# Nanobody variants against a Flavobacteriaceae helicase-associated domain protein

The target was a helicase-associated domain-containing protein from Flavobacteriaceae, possibly one domain of a longer chain. Its site combined two lysine-bearing strands, the largely hydrophobic loop between them, and an aromatic-rich stretch near the N-terminus. All structures and binding outcomes were computed, and none was measured.

Target sequence: MIHPQIKKSFLWSHFDFTNPQHRYVLSLAMQFGWSKIHPITGKQVADLGALDKWLKGKSKIGQSPVLKPLMEMTPTETSRIIVALENMVAKKHEA

Starting nanobody: QVQLQESGGGLVQAGGSLRLSCAASGSINGAYDWGWYRQAPGKEREFVAAIMGRGNTDYRDSVKGRFTISRDNAKNTVYLQMNSLKPEDTAVYYCVALRQNSGGYRPYWGQGTQVTVSS

This is the structural model for those sequences.
């Protein structure tokens, strides 16, 4: 039996744009300061590289509580990283 | 690897219309964000229009209402319908593409197609 090719990308922050949890994750990343300029539109977008490092446990500022690609997470797992990101955003605004 | 080839440029009178096409070939996988840029002689390359992988669009203010970007995923082709053309629209028009969710910021560029609008 031939298995299909592994679905993995090199980037764990690959996302499903139709998934509202994924859209919220990207929004929280931007609110935290993980943003870059889109090379076509010139508008700010989520820094997928920074998010990728965090999901892989390779970020110097902390790591995701779920270490797997976004596309492989259950809704419950995605909710856990959402809470983590919300806490990170909240702490960034504390005096 | 993606290669982009523009077509549909040419000479047209002011008030006329042209439709540019950008055919993509090579290893097309995943969703892409697409756009058109233009460059007139002696000027910097400037944004014209974009269509994002989810279908939302954006336009340079000076072309809103006159230009429409669209795509046909089955043909891997992006279009720029240009109506009510003005001499100020004279430029080389470039197609640009970026693979969504890549984490990379290096788009693919086409070779350009000349659009000339005479008065």
């Amino acid at each position: 039996m031939i298995h299909p090719q592994i679905k993995k990308s090199f980037l764990w922050s690959h996302f499903d744009f139709t998934n509202p949890q994924h859209r919220y994750v990207l929004s929280l990343a931007m609110q935290f300061g993980w943003s870059k300029i889109h090379p076509i539109t010139g508008k700010q977008v989520a820094d997928l590289g920074a998010l990728d490092k965090w999901l892989k446990g390779k970020s110097k500022i902390g790591q995701s509580p779920v270490l797997k690609p976004l596309m492989e997470m259950t809704p419950t797992e995605t909710s856990r990283i959402i809470v983590a990101l919300e806490n990170m955003v909240a702490k960034k605004h504390e005096a | 690897q993606v290669q982009l080839q523009e077509s549909g440029g040419g000479l047209v009178q002011a008030g006329g219309s042209l439709r540019l096409s950008c055919a993509a070939s090579g290893s097309i996988n995943g969703a892409y964000d697409w756009g058109w840029y233009r460059q007139a002689p002696g000027k910097e390359r400037e944004f014209v229009a974009a269509i994002m992988g989810r279908g939302n669009t954006d336009y340079r203010d000076s072309v809103k209402g006159r230009f429409t970007i669209s795509r046909d995923n089955a043909k891997n082709t992006v279009y720029l319908q240009m109506n009510s053309l003005k001499p100020e629209d004279t430029a080389v028009y470039y197609c640009v593409a970026l693979r969504q969710n890549s984490g990379g910021y290096r788009p693919y560029w086409g070779q350009g197609t000349q659009v000339t609008v005479s008065s």

Residues are numbered sequentially along each chain, not by an antibody scheme, and all edits were in the binder. Initially, binder Tyr37, Val96, Leu98 and Pro107 gathered around the target's Pro39–Ile40 loop, while binder Asp33 hydrogen-bonded to target His38. Each mutant was made from and compared with the template, the best design up to that point.

## Asn101→Thr

The Asn101→Thr mutant was predicted to perform worse than the template. In CDR3, Asn101 had packed against and hydrogen-bonded with target His14 and Phe15. The shorter, branched threonine may not reproduce those contacts, but the mutant could not be placed reliably.

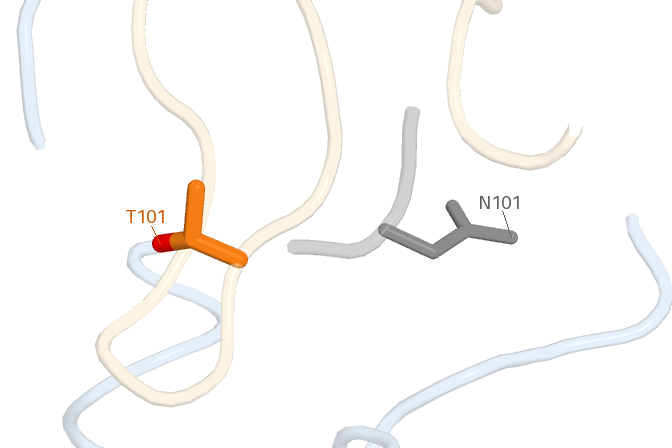
Asn101→Thr, with the old binder overlaid on the new pose, the old side chain gray and the new one orange; target residues, otherwise blue, are too distant to appear. The close-ups each come from a single predicted structure, whose polar contacts are dashed; a bond that most other predictions lack is treated as absent in the text.

## Val96→Phe/Asn101→Thr

Judged against the template, Val96→Phe/Asn101→Thr greatly diminished predicted binding. Val96 had rested against target Ile40, and no dependable pose emerged. Because the loss exceeded that of Asn101→Thr alone, phenylalanine probably added a penalty, perhaps through crowding.

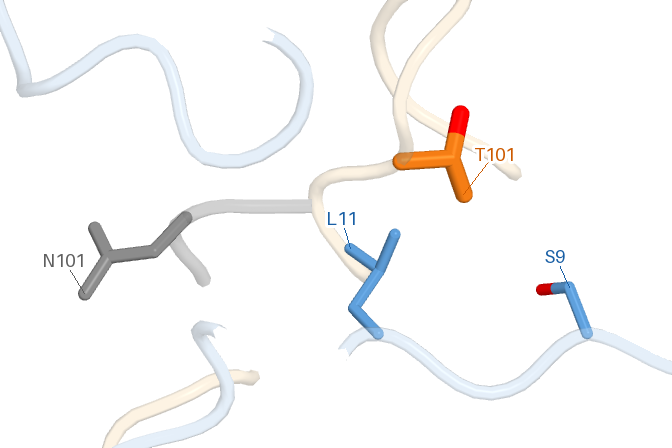
Asn101→Thr with target Ser9 and Leu11, the old binder overlaid.

## Met52→Asn/Asp58→Tyr/Ser102→Phe

Modelling of Met52→Asn/Asp58→Tyr/Ser102→Phe indicated a large loss in affinity. Met52 had packed against target Thr41, Asp58 had formed a salt bridge with target Lys43, and Ser102 had been peripheral. Losing the charge pair was a plausible cause, but the pose was uncertain and the edits inseparable.

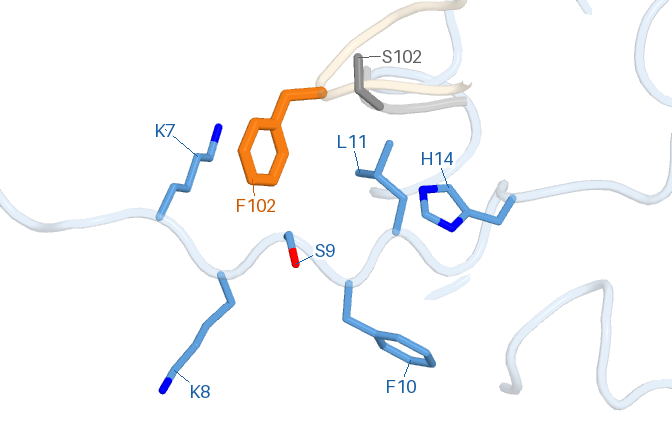
Ser102→Phe with target Lys7 through Leu11 and His14.

## Arg54→Glu/Tyr105→Glu

Computed affinity for Arg54→Glu/Tyr105→Glu improved on the template. The pose shifted, taking position 54 from target Phe17 to target His14 and Phe15. Tyr105 had contacted target Lys36 and Asp47, whereas Glu105 found no stable partner. Binder Phe47 gained target Thr41, while binder Leu98 lost target His38 and binder Asn101 lost target Phe15.

These contacts did not explain the gain, although added negative charge may have suited the site's lysines. This mutant became the template.

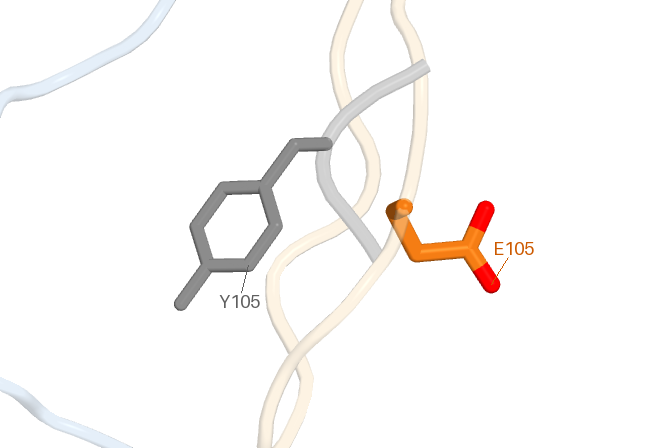
Tyr105→Glu with the old binder overlaid and no target residue near enough to draw.

## Asp33→Pro/Gly55→Asp

Upon Asp33→Pro/Gly55→Asp, the complex was predicted to form far less readily. Proline cannot supply the side-chain hydrogen bond of Asp33 to target His38, and Gly55 had lain at the edge of target Phe17. Either edit might also have strained its loop, but no reliable pose was available to check.

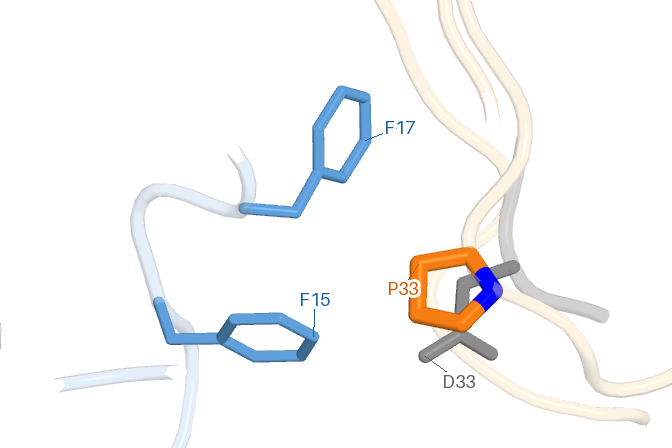
Asp33→Pro with target Phe15 and Phe17, the old binder overlaid.

## Met52→Thr/Ser102→Thr

Next to the template, Met52→Thr/Ser102→Thr was expected to bind far worse. Met52 had spanned target His38 and Thr41, while Ser102 had only grazed target Leu11. Threonine may lack methionine's reach, though the uncertain model implicated neither edit individually.

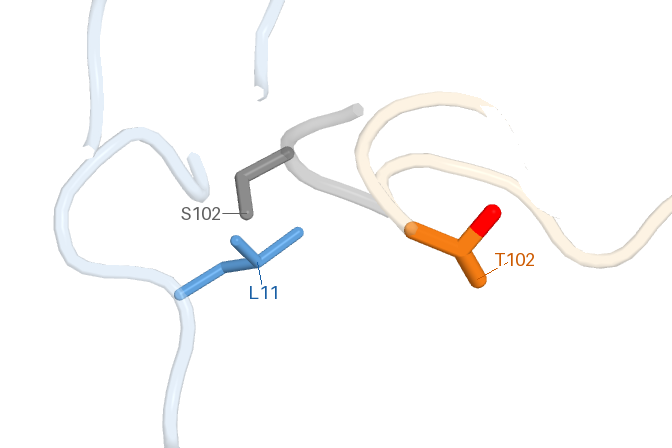
Ser102→Thr with target Leu11, the old binder overlaid.

## Val96→Asn/Ala97→Phe/Ser102→Ile

The Val96→Asn/Ala97→Phe/Ser102→Ile mutant performed far worse than the template in prediction. No convincing placement was found. Val96 and, marginally, Ala97 had met target Ile40, where a polar amide or a bulky ring could be unwelcome. The edit at 102 may also have contributed.

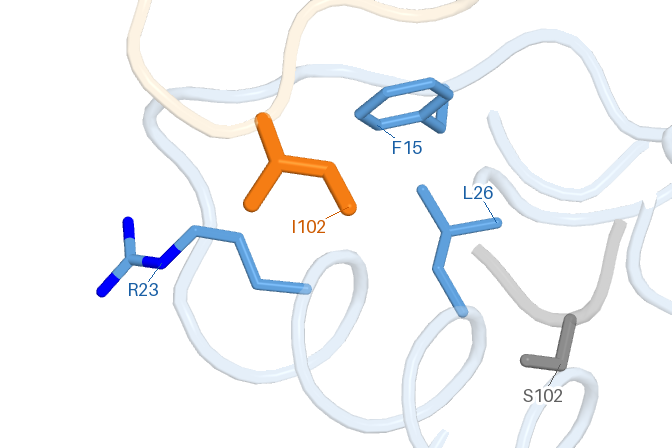
Ser102→Ile with target Phe15, Arg23 and Leu26, the old binder overlaid.

## Met52→Asp/Glu54→Gly

Relative to the template, Met52→Asp/Glu54→Gly sharply reduced modelled binding. Met52 had packed against target His38 and Thr41, and Glu54 against target His14 and Phe15. With both CDR2 residues shortened and the pose unresolved, this mutant could not apportion the loss.

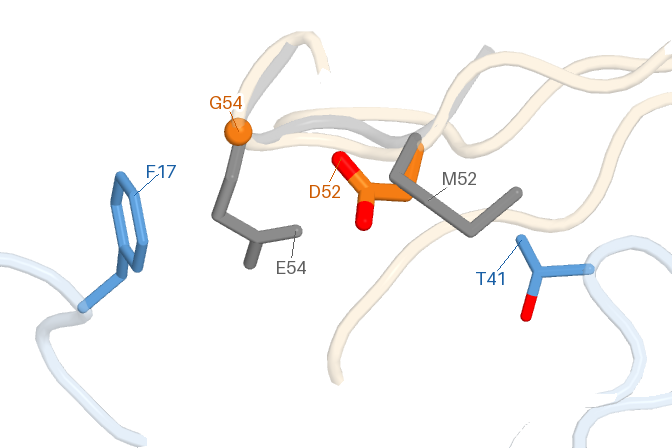
Met52→Asp/Glu54→Gly with target Phe17 and Thr41, the old binder overlaid.

## Asp58→Glu/Arg99→Ser/Asn101→Tyr

The prediction for Asp58→Glu/Arg99→Ser/Asn101→Tyr was a loss in affinity. Glu58 kept the salt bridge to target Lys43, position 99 remained without a steady partner, and Tyr101 merely brushed target Ser9 through Leu11. The pose moved and binder Phe47 left target Thr41, which may account for the decline.

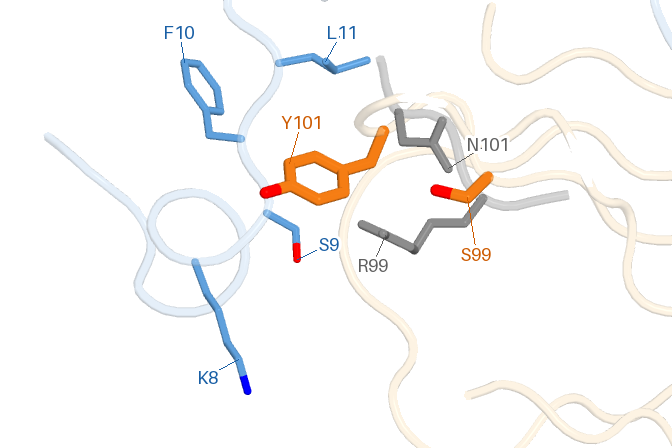
Arg99→Ser/Asn101→Tyr with target Lys8 through Leu11.

## Gly30→Ser/Glu54→Gly/Val96→Ala

Computed affinity for Gly30→Ser/Glu54→Gly/Val96→Ala fell far below the template's. Gly30 had made no lasting contact, but the other edits trimmed side chains that had. Alanine may cover target Ile40 too poorly, although the combined edits and doubtful pose left this unsettled.

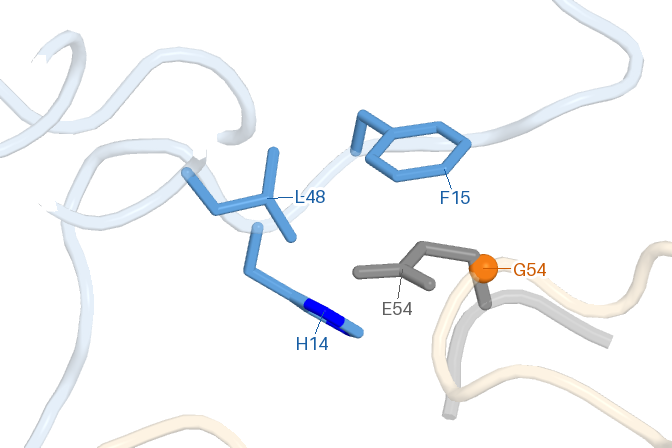
Glu54→Gly with target His14, Phe15 and Leu48.

## Met52→Asp

With Met52→Asp alone, the complex was expected to form far less readily. The binder had no trustworthy placement. This edit was thus sufficient for a loss like that of Met52→Asp/Glu54→Gly, suggesting that target His38 and Thr41 favor a long nonpolar neighbor here over a short polar one.

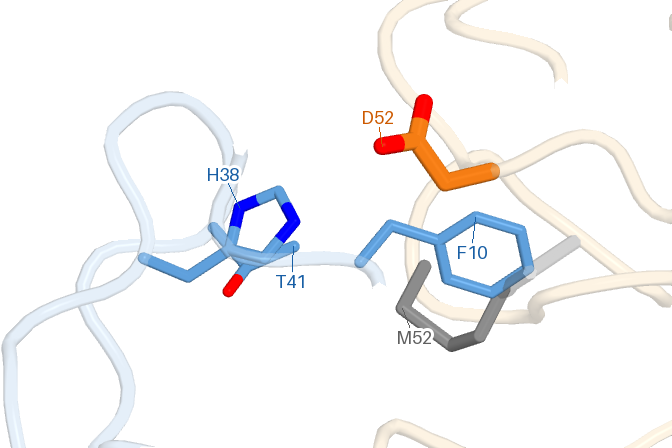
Met52→Asp with target Phe10, His38 and Thr41.

## Pro107→Leu

Compared with the template, Pro107→Leu was predicted to bind better. Leucine kept the packing against target Pro39, while binder Leu98 regained target His38 and binder Glu105 formed a salt bridge with target Lys36. Removing proline's backbone constraint may have let CDR3 settle against this strand. The edit was carried forward.

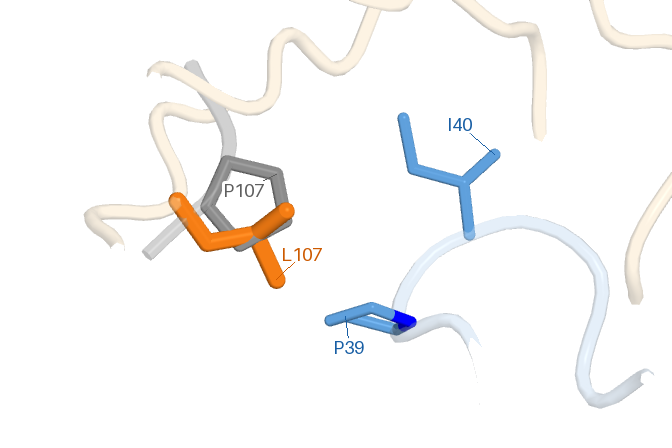
Pro107→Leu with target Pro39 and Ile40.

## Trp34→Phe/Glu54→Gly/Val96→Leu

The Trp34→Phe/Glu54→Gly/Val96→Leu mutant was predicted to outperform the template. Glu54 had packed against target Phe15 and Phe17, whereas Gly54 made a backbone-to-backbone hydrogen bond with the latter. Leu96 maintained contact with target Ile40 as binder Leu98 lost it, and position 34 stayed marginal.

Glycine may have allowed a closer backbone approach, and leucine a fuller hydrophobic fit, but no edit was isolated. All three entered the template.

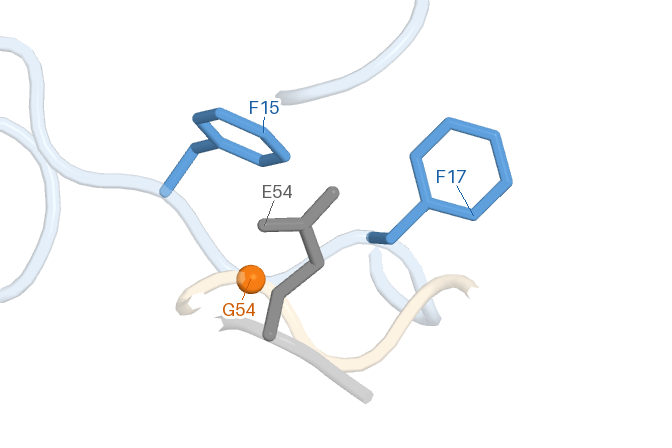
Glu54→Gly with target Phe15 and Phe17.

## Gln100→Tyr

Judged against the template, Gln100→Tyr diminished predicted binding. Tyrosine packed against target Leu11 and Leu48, which glutamine had scarcely reached, and the backbone of binder Gly53 gained a hydrogen bond to target His14. However, binder Ser102 lost its packing and backbone hydrogen bond with target Ser9, a cost that apparently outweighed those gains.

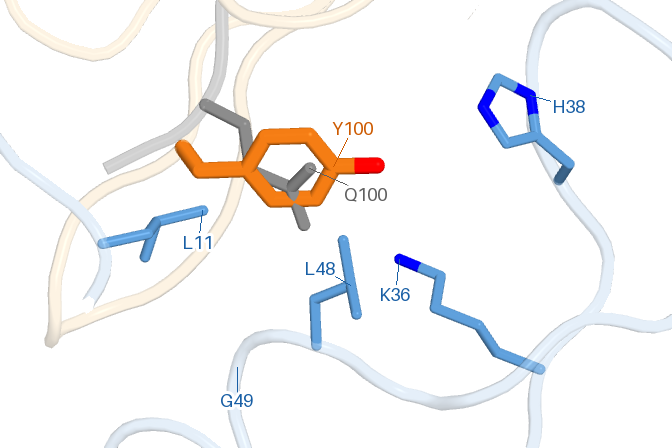
Gln100→Tyr with target Leu11, Lys36, His38, Leu48 and Gly49.

## Ala50→Gly/Gly53→Asp

Modelling of Ala50→Gly/Gly53→Asp pointed to a large loss in affinity. Position 50 gave up faint contacts with target Ile40 and Thr41, while Asp53 gained packing and a hydrogen bond with target His14. Binder Ser102 again left target Ser9, this time bonding to target Lys56. That exchange may have hurt, though the contacts did not explain so large a loss.

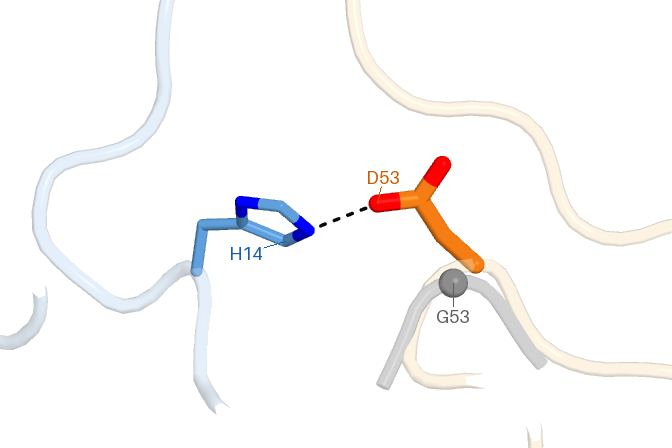
Gly53→Asp with target His14.

## Asp33→Glu/Gly54→Glu

Computed affinity for Asp33→Glu/Gly54→Glu declined from the template's. Glu33 kept the hydrogen bond to target His38 but not the packing. Glu54 exchanged the backbone bond with target Phe17 for packing against target Phe15 and Phe17. The pose shifted and binder Ser102 no longer packed against target Ser9, so one or both longer side chains may have displaced the binder.

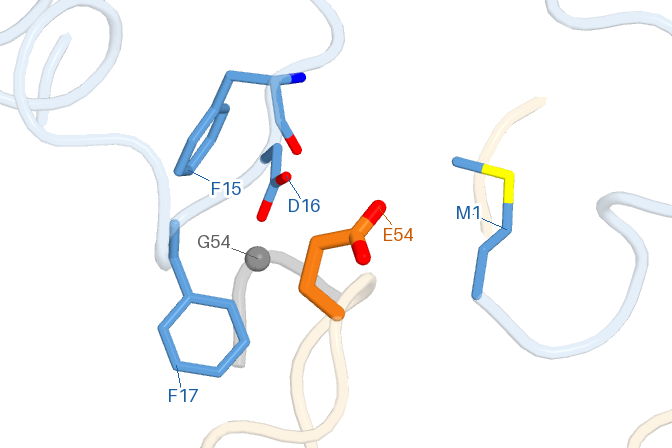
Gly54→Glu with target Met1, Phe15, Asp16 and Phe17.

## Asp33→Arg

Upon Asp33→Arg, the complex was predicted to form much less readily. A long cation replaced the short acid that had bonded to target His38, and no credible pose resulted. Size, reversed charge or both could have been responsible.

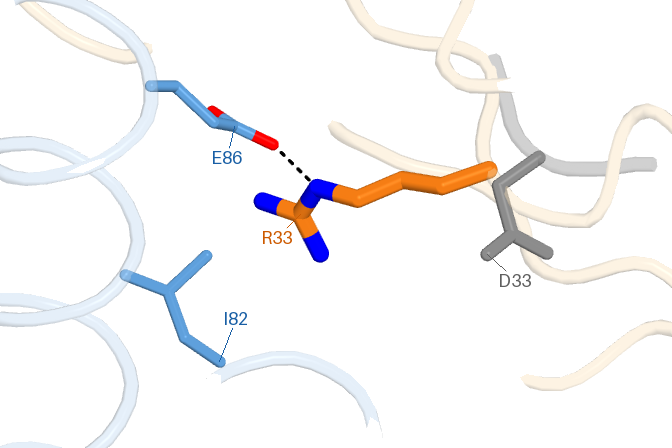
Asp33→Arg with target Ile82 and Glu86, the old binder overlaid.

## Leu98→Val/Glu105→Tyr

Next to the template, Leu98→Val/Glu105→Tyr was expected to bind worse. Val98 kept target Pro39 but traded target His38 for Ile40. Tyr105 packed against target His38, Pro39 and Val45, replacing the salt bridge to target Lys36.

Binder Met52 gained target Thr41, and binder Gln100 bonded to the backbone of target Ala46 and Leu48. These additions apparently did not offset the missing charge pair and lost framework contacts, as binder Tyr37 and Phe47 left target Ile40 and Thr41, respectively.

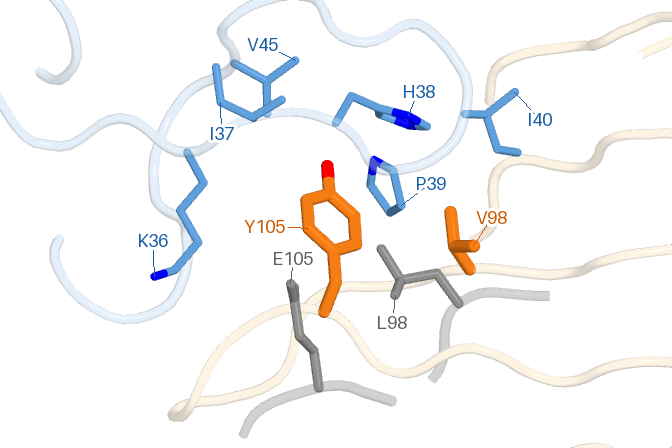
Leu98→Val/Glu105→Tyr with target Lys36 through Ile40 and Val45.

## Asp33→Met

The Asp33→Met mutant was predicted to perform far worse than the template. Methionine lacks the carboxylate that had engaged target His38, and the pose was indeterminate. Together with the proline, glutamate and arginine mutants, this suggested a need for a short hydrogen-bond acceptor at position 33.

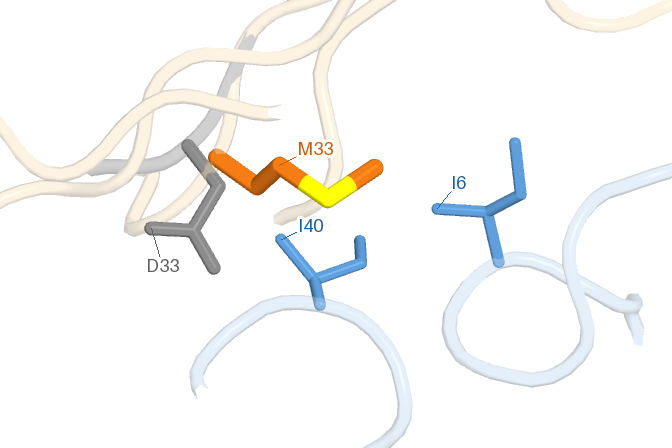
Asp33→Met with target Ile6 and Ile40, the old binder overlaid.

## Overall best design

The best design carried Trp34→Phe/Arg54→Gly/Val96→Leu/Tyr105→Glu/Pro107→Leu. It was predicted to bind far better than the starting nanobody, with moderate confidence in its modelled interface.

Final sequence: QVQLQESGGGLVQAGGSLRLSCAASGSINGAYDFGWYRQAPGKEREFVAAIMGGGNTDYRDSVKGRFTISRDNAKNTVYLQMNSLKPEDTAVYYCLALRQNSGGERLYWGQGTQVTVSS

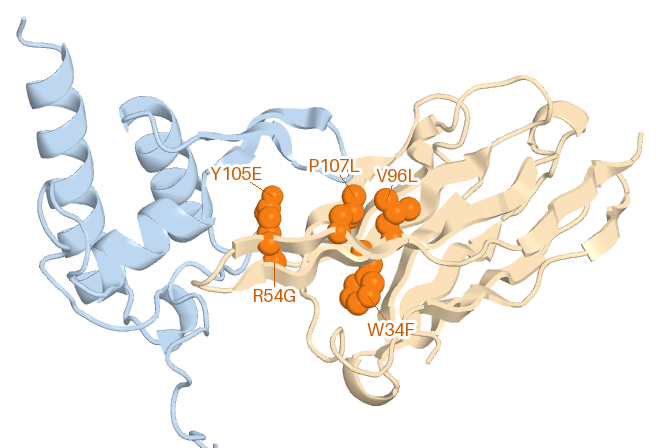
The whole final complex, with the target pale blue, the binder pale orange and side chains that differ from the start as orange spheres.

## What the predictions favored

The predictions favored a hydrophobic enclosure of the target's Pro39–Thr41 loop, built from binder Tyr37 and Phe47 and leucines at 96, 98 and 107. Target His38 was best served by a short acid at binder position 33 and a long nonpolar side chain at 52. On either side, binder Asp58 and Glu105 paired with target Lys43 and Lys36, respectively. Small binder residues, Gly54 and Ser102, supplied backbone hydrogen bonds to target Phe17 and Ser9.

Single edits argued most strongly against arginine or methionine at binder position 33 and aspartate at 52. Combined edits also cautioned against aromatic, polar or very small residues at 96. New contacts were not favored when they came at the expense of the backbone bond to target Ser9, or of the target Lys36 salt bridge together with the framework's hold on the loop.